The surface this nanobody covers is a mostly helical face of an ABM domain-containing protein from Actinomycetota. One stretch presents acidic side chains followed by alanines, a leucine and threonines, and another presents a proline, a histidine and a pair of arginines. All structures and outcomes here are computed predictions, with no experimental check.

Target: MFALLVRFSVRAGHEDAFDTLVAETLAAITTGEPDTIVYASHTQAGEPSVRVFYECYRNHDAFQAHEAAPHTRRFLAERAQHLASPPQVLTLTPVAGAIDGRPLRGDGAAR

Starting nanobody: QVQLQESGGGLVQPGGSLRLSCAASGFSDRNAVLSWVRQAPGEGREWVSEIIPRDDKTYYADSVKGRFTIARDNVKNTLYLLMDSLKSDDTAVYYCAKIDIENYRIGAKYWGQGTQVTVSS

Predicted complex (target, then binder):
Amino acid sequence: MFALLVRFSVRAGHEDAFDTLVAETLAAITTGEPDTIVYASHTQAGEPSVRVFYECYRNHDAFQAHEAAPHTRRFLAERAQHLASPPQVLTLTPVAGAIDGRPLRGDGAAR
Amino acid sequence: QVQLQESGGGLVQPGGSLRLSCAASGFSDRNAVLSWVRQAPGEGREWVSEIIPRDDKTYYADSVKGRFTIARDNVKNTLYLLMDSLKSDDTAVYYCAKIDIENYRIGAKYWGQGTQVTVSS
Repeated sequence: MFALLVRFSVRAGHEDAFDTLVAETLAAITTGEPDTIVYASHTQAGEPSVRVFYECYRNHDAFQAHEAAPHTRRFLAERAQHLASPPQVLTLTPVAGAIDGRPLRGDGAAR
Repeated sequence: QVQLQESGGGLVQPGGSLRLSCAASGFSDRNAVLSWVRQAPGEGREWVSEIIPRDDKTYYADSVKGRFTIARDNVKNTLYLLMDSLKSDDTAVYYCAKIDIENYRIGAKYWGQGTQVTVSS
């Protein structure tokens, strides 16, 4: 499994536009990325212009497929106008996890 | 209840053209993503193209860019995929899809039954 934690600082007043762009990207992910296990945007308490993404891919090939997808390229090209600064990216190696009470695939495969 | 029905597939020679159609209600909905996806025999699904009704922008997989065109007709509630310069690698079942967006979240997802495109050498 391959995972990312990404922190976005969104420009004040651009939050709705950023969230719309993200929702459109998520719709395309649900259509074309069966091996993207988690793609989730979060707000951070006390930080109304911050978004934190957790992304989890079945393997590195799944991540590369996600990066090559046109909806991802759209997100990467269009997000810059809404950001106050470059995103902070942490590349993660999952050690253990569960979703819906089941182990994540690849480190404790779900049934 | 949105139902999607693809048509326009068939057998074509390399270099040929086809127009795929997908009829459905709700293609005028601006809070959605409309797309074409294909699946070749023995392979996983491959995303082909999408159109975003909110801003009418279109996007294509590198494998089809410059050869395929996605379009919609809101009067006829029809999504199109115009396919030119077809190659044997384009042989697949083609599906249309509509994903609703509600308050920045993914809403209902609709798929068609698929239409077969075969490019024979």

Numbering runs sequentially along each chain and follows no antibody scheme. Every mutation is in the binder, and each variant is compared with the best design so far, the incumbent.

The first variant is Y104W in CDR3, where the tyrosine hydrogen bonds to target D16 and rests against D16, D19 and T20. It ranks worse than the start. The model cannot place this variant reliably, so it is only a guess that the larger ring fits poorly.

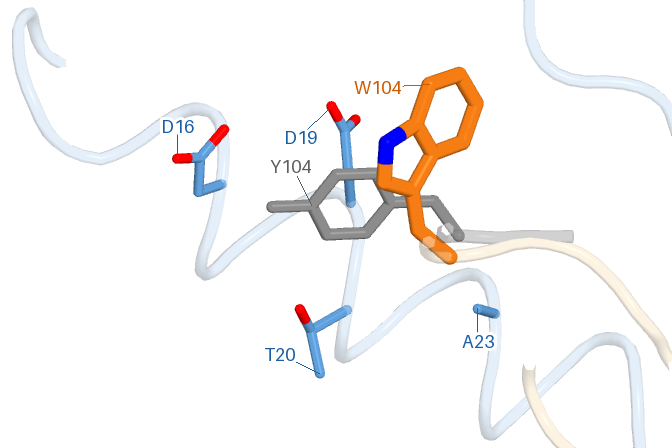
Y104W beside target D16, D19, T20 and A23, with the old side chain gray, the new one orange and target residues blue. Only one of the repeated predictions is pictured each time, with dashes for its possible hydrogen bonds; a bond that most other predictions lack is treated as absent in the text.

V33N changes a CDR1 valine that sits against target E24 and A27. The mutation is predicted to be damaging, and no dependable pose results. An amide may be costly to bury where a small hydrophobic group fits.

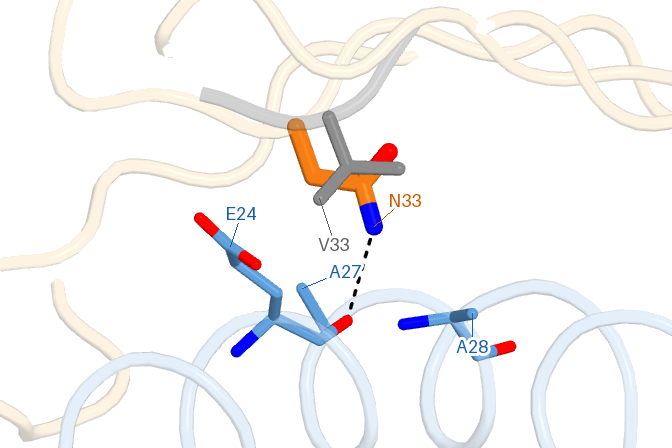
V33N with target E24, A27 and A28.

Y104K replaces the tyrosine lying along target D16, D19 and T20 with lysine. This is predicted to be tolerated, ranking about level, and the start remains the incumbent. The lysine touches D16 and D19 and forms a salt bridge with D16, which plausibly makes up for losing the ring.

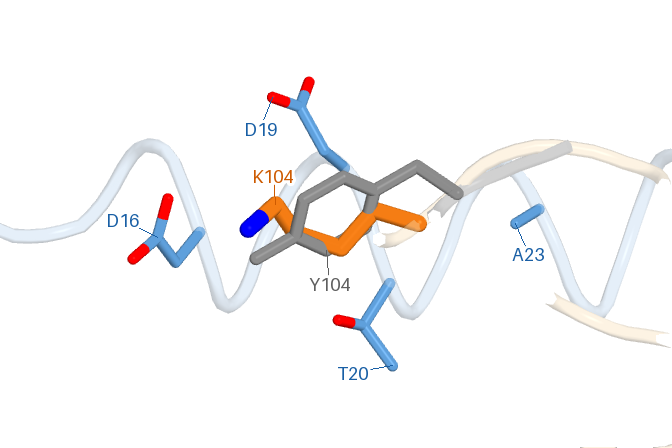
Y104K with target D16, D19, T20 and A23.

Further along CDR3, K109N alters a lysine that hydrogen bonds to the backbone of target T30. The variant comes out behind. With no trustworthy pose to inspect, the contacts cannot say why.

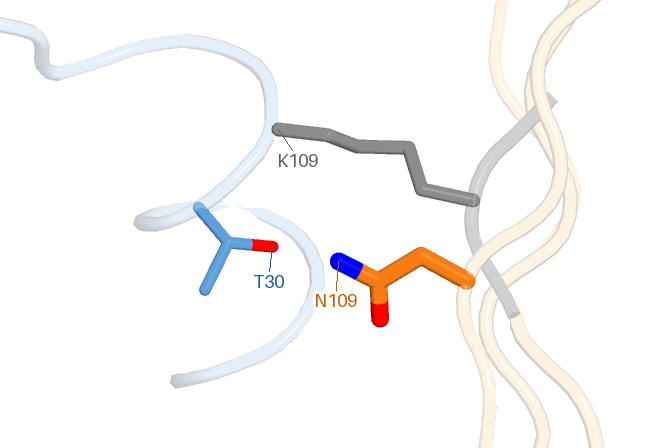
K109N next to target T30.

In CDR2, Y59D removes a tyrosine that lies against target R74 and hydrogen bonds to R74 and E78. It ranks better and becomes the incumbent. The aspartate contacts target P70 and makes a salt bridge with R74, suggesting that a negative charge suits this arginine better than a neutral ring does.

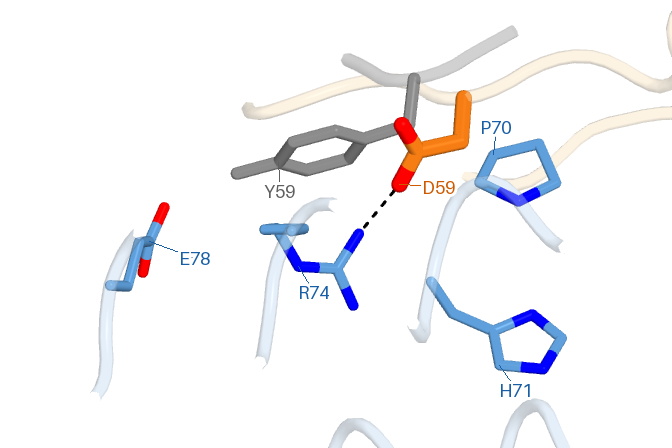
Y59D among target P70, H71, R74 and E78.

With D59 in place, Y104D makes the same substitution at the tyrosine that meets target D16, D19 and T20. This variant ranks far worse and has no reliable pose. Repulsion from D16 and D19 is the likely cause, which would fit with lysine being tolerated here. The same substitution can have opposite effects depending on the charges it faces.

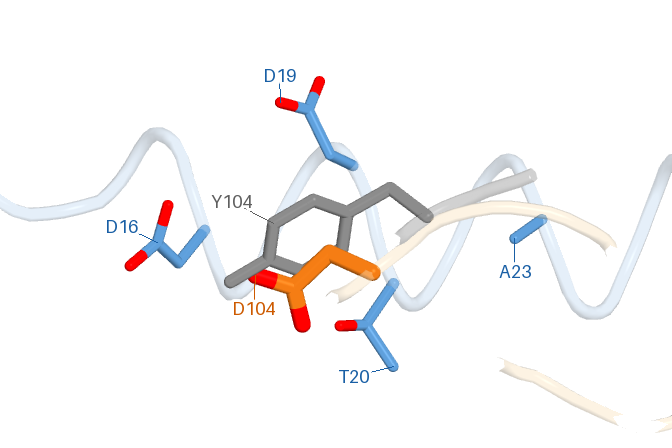
Y104D with target D16, D19, T20 and A23.

K109S shortens a lysine that, in the current incumbent, only grazes target T30. The ranking is essentially unchanged, so the lysine stays. Serine makes no lasting contact with the target, and binder Y104 loses its contact with target T20. The lysine apparently contributes little in this background.

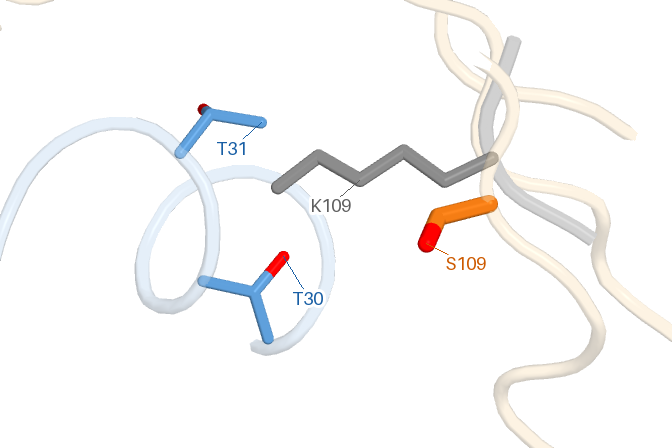
K109S near target T30 and T31.

I106M swaps out a CDR3 isoleucine nestled against target L26 and A27. The prediction puts it behind the incumbent. Methionine keeps those contacts and also reaches target T30, but binder Y104 no longer meets target T20. That same loss is tolerated in K109S, so the cost may lie in trading a branched side chain for a more flexible one.

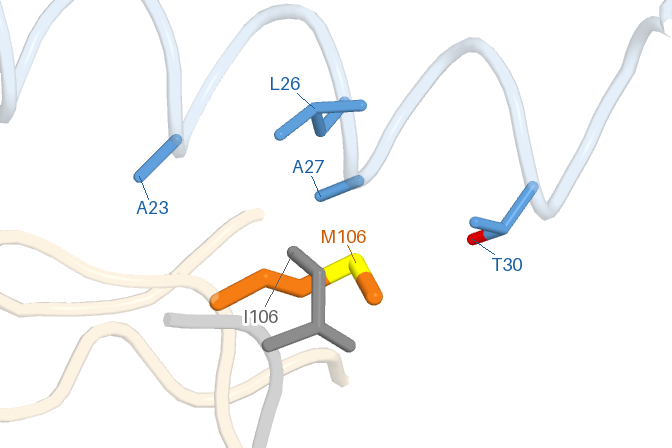
I106M with target A23, L26, A27 and T30.

Also in CDR3, I99K puts lysine in place of an isoleucine that rests on target A27. It is predicted to be severely damaging. No convincing pose emerges, probably because a charge would have to be buried against a largely nonpolar part of the helix.

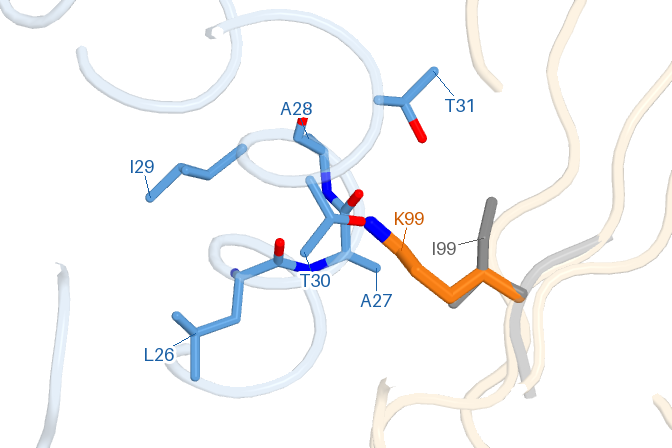
I99K laid onto the earlier design's pose, with target L26, A27, A28, I29, T30 and T31.

K109I exchanges the lysine at the fringe of target T30 for isoleucine. This one comes out ahead and is carried forward alongside D59. Isoleucine settles against T30, although binder W47 loses a contact with target T31. A compact hydrophobic group may be a better match for the threonine's methyl than the polar residues tried here.

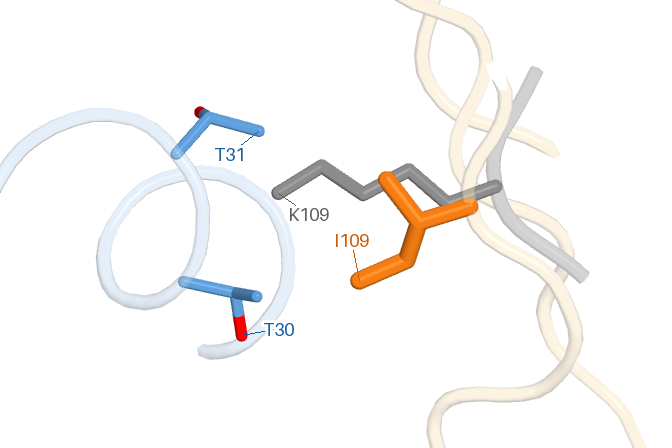
K109I near target T30 and T31.

I109W then replaces that isoleucine, in contact with target T30, with tryptophan. The variant falls far behind, and its placement on the target is uncertain. The indole is presumably too bulky, so hydrophobicity alone does not seem to be enough at this position.

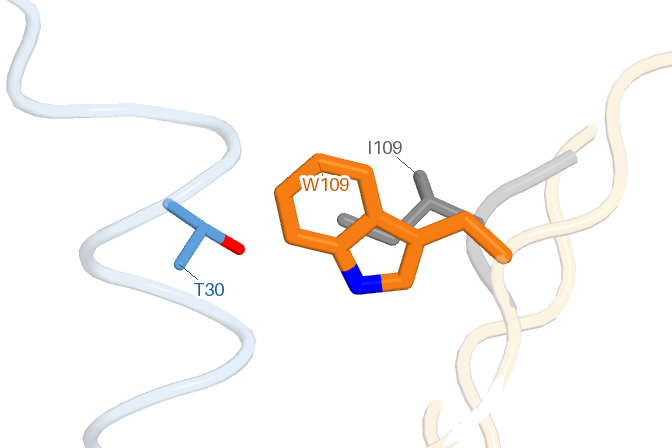
I109W next to target T30.

Back in CDR2, K57S changes a lysine that forms a salt bridge with target E78 while sitting close to the positive charge of target R74. The mutation is predicted to be advantageous and joins the incumbent. Serine only brushes R74, so the gain probably comes from removing a repulsion that outweighs the salt bridge.

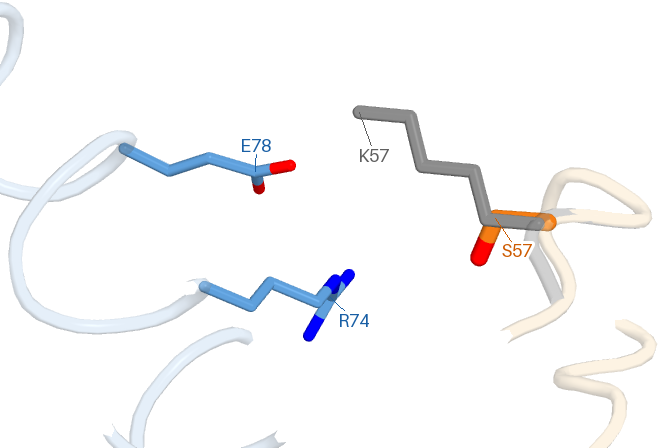
K57S with target R74 and E78.

V33I adds a carbon to the valine lying against target E24 and A27. It ranks worse. Isoleucine touches the same residues, so the contacts do not explain the drop. Taken with V33N, it hints at a site that is sensitive to both size and polarity.

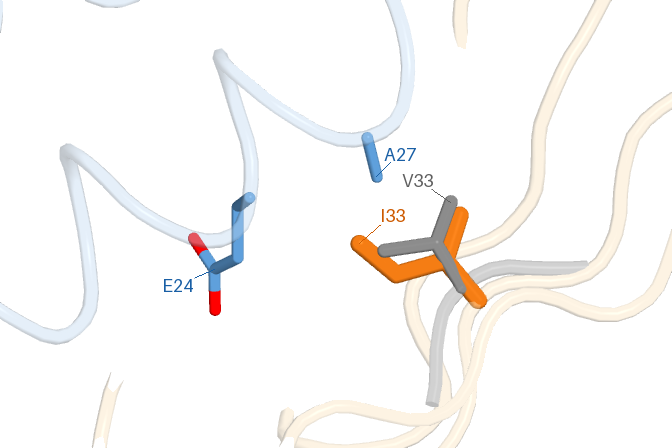
V33I with target E24 and A27.

S35Q lengthens a CDR1 serine that scarcely reaches target T31. The variant ranks better and takes over as the incumbent. Glutamine both hydrogen bonds to T31 and lies against it, so its extra reach likely bridges a gap. Elsewhere, binder D55 regains the salt bridge with target R74 seen in the start, while binder I109 loses contact with target T30.

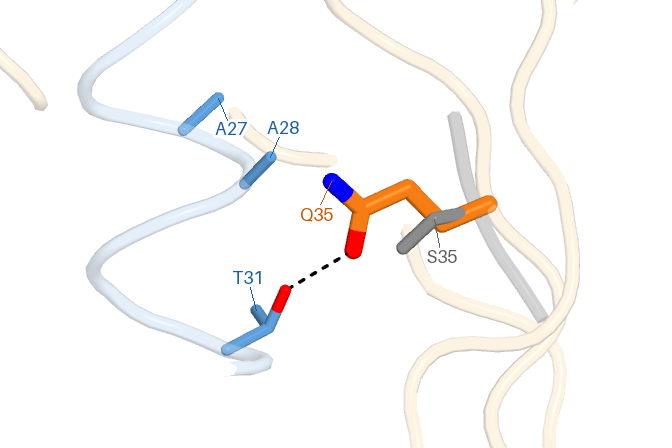
S35Q with target A27, A28 and T31.

I52Q brings glutamine to CDR2, replacing an isoleucine that leans on target E24. It comes out far behind in the prediction. The glutamine still touches E24, but binder V33 loses its contact with that residue and binder D55 loses its salt bridge to target R74. Binder K65 also moves away from the like charge of target R73, evidently without compensating. The isoleucine may be helping to hold the neighboring contacts in register.

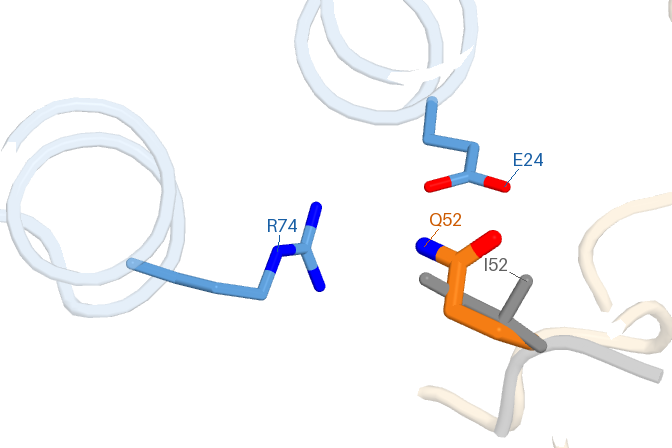
I52Q with target E24 and R74.

Q35Y substitutes tyrosine for the glutamine that touches and hydrogen bonds to target T31. The change is predicted to be strongly damaging, and the model finds no dependable pose. A rigid ring probably cannot fit the space that a flexible glutamine occupies.

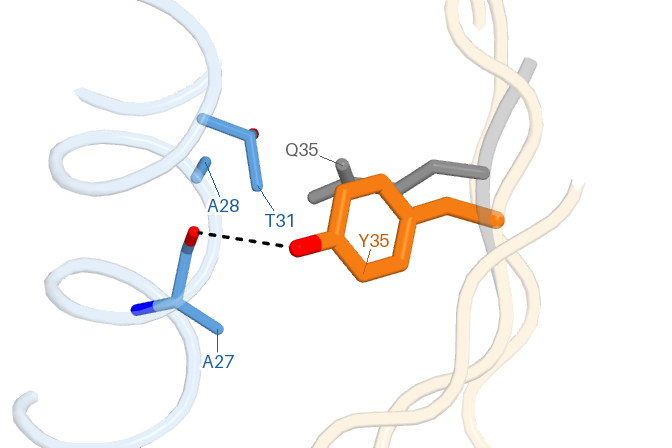
Q35Y with target A27, A28 and T31.

The best design overall carries S35Q, K57S, Y59D and K109I. It ranks far better than the start, and its interface is predicted with confidence.

Final nanobody: QVQLQESGGGLVQPGGSLRLSCAASGFSDRNAVLQWVRQAPGEGREWVSEIIPRDDSTDYADSVKGRFTIARDNVKNTLYLLMDSLKSDDTAVYYCAKIDIENYRIGAIYWGQGTQVTVSS

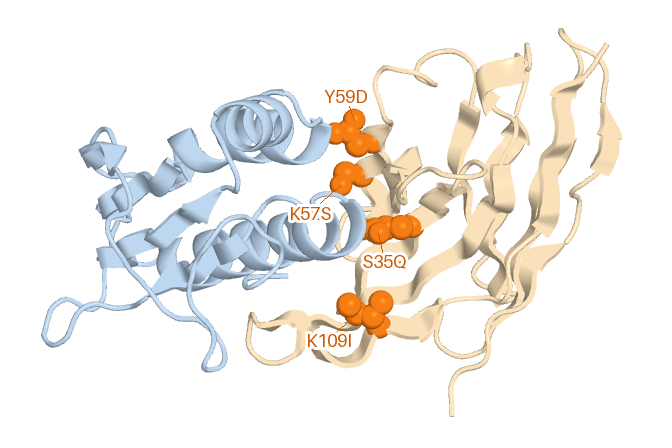
The whole final complex, with the target pale blue, the binder pale orange and the side chains that differ from the start as orange spheres.

Against this target, the predictions favor compact hydrophobic side chains over the helix from target A23 to T31. Binder V33, I52, I99 and I106 carry that patch, and every replacement tried at those positions ranks worse, even the conservative ones. Binder I101, W47 and W111 also make contact there but are not varied. At binder position 35, the preference is for a flexible polar residue long enough to hydrogen bond to target T31. Isoleucine does best at position 109, though its contact with target T30 does not persist in the final model.

Around that patch, the predictions favor complementary charge. Facing target D16 and D19, binder position 104 does about equally well with tyrosine or lysine. Near target R74, aspartate at 59 and a small neutral residue at 57 are favored, although neither is among the main contacts of the final model. Its salt bridges run from binder R54, D55 and D62 to target E24, R74 and R73, respectively. What the predictions disfavor is an acid at 104, lysine at 57, polar or charged residues at 33, 52 and 99, and oversized rings such as tyrosine at 35 or tryptophan at 104 and 109.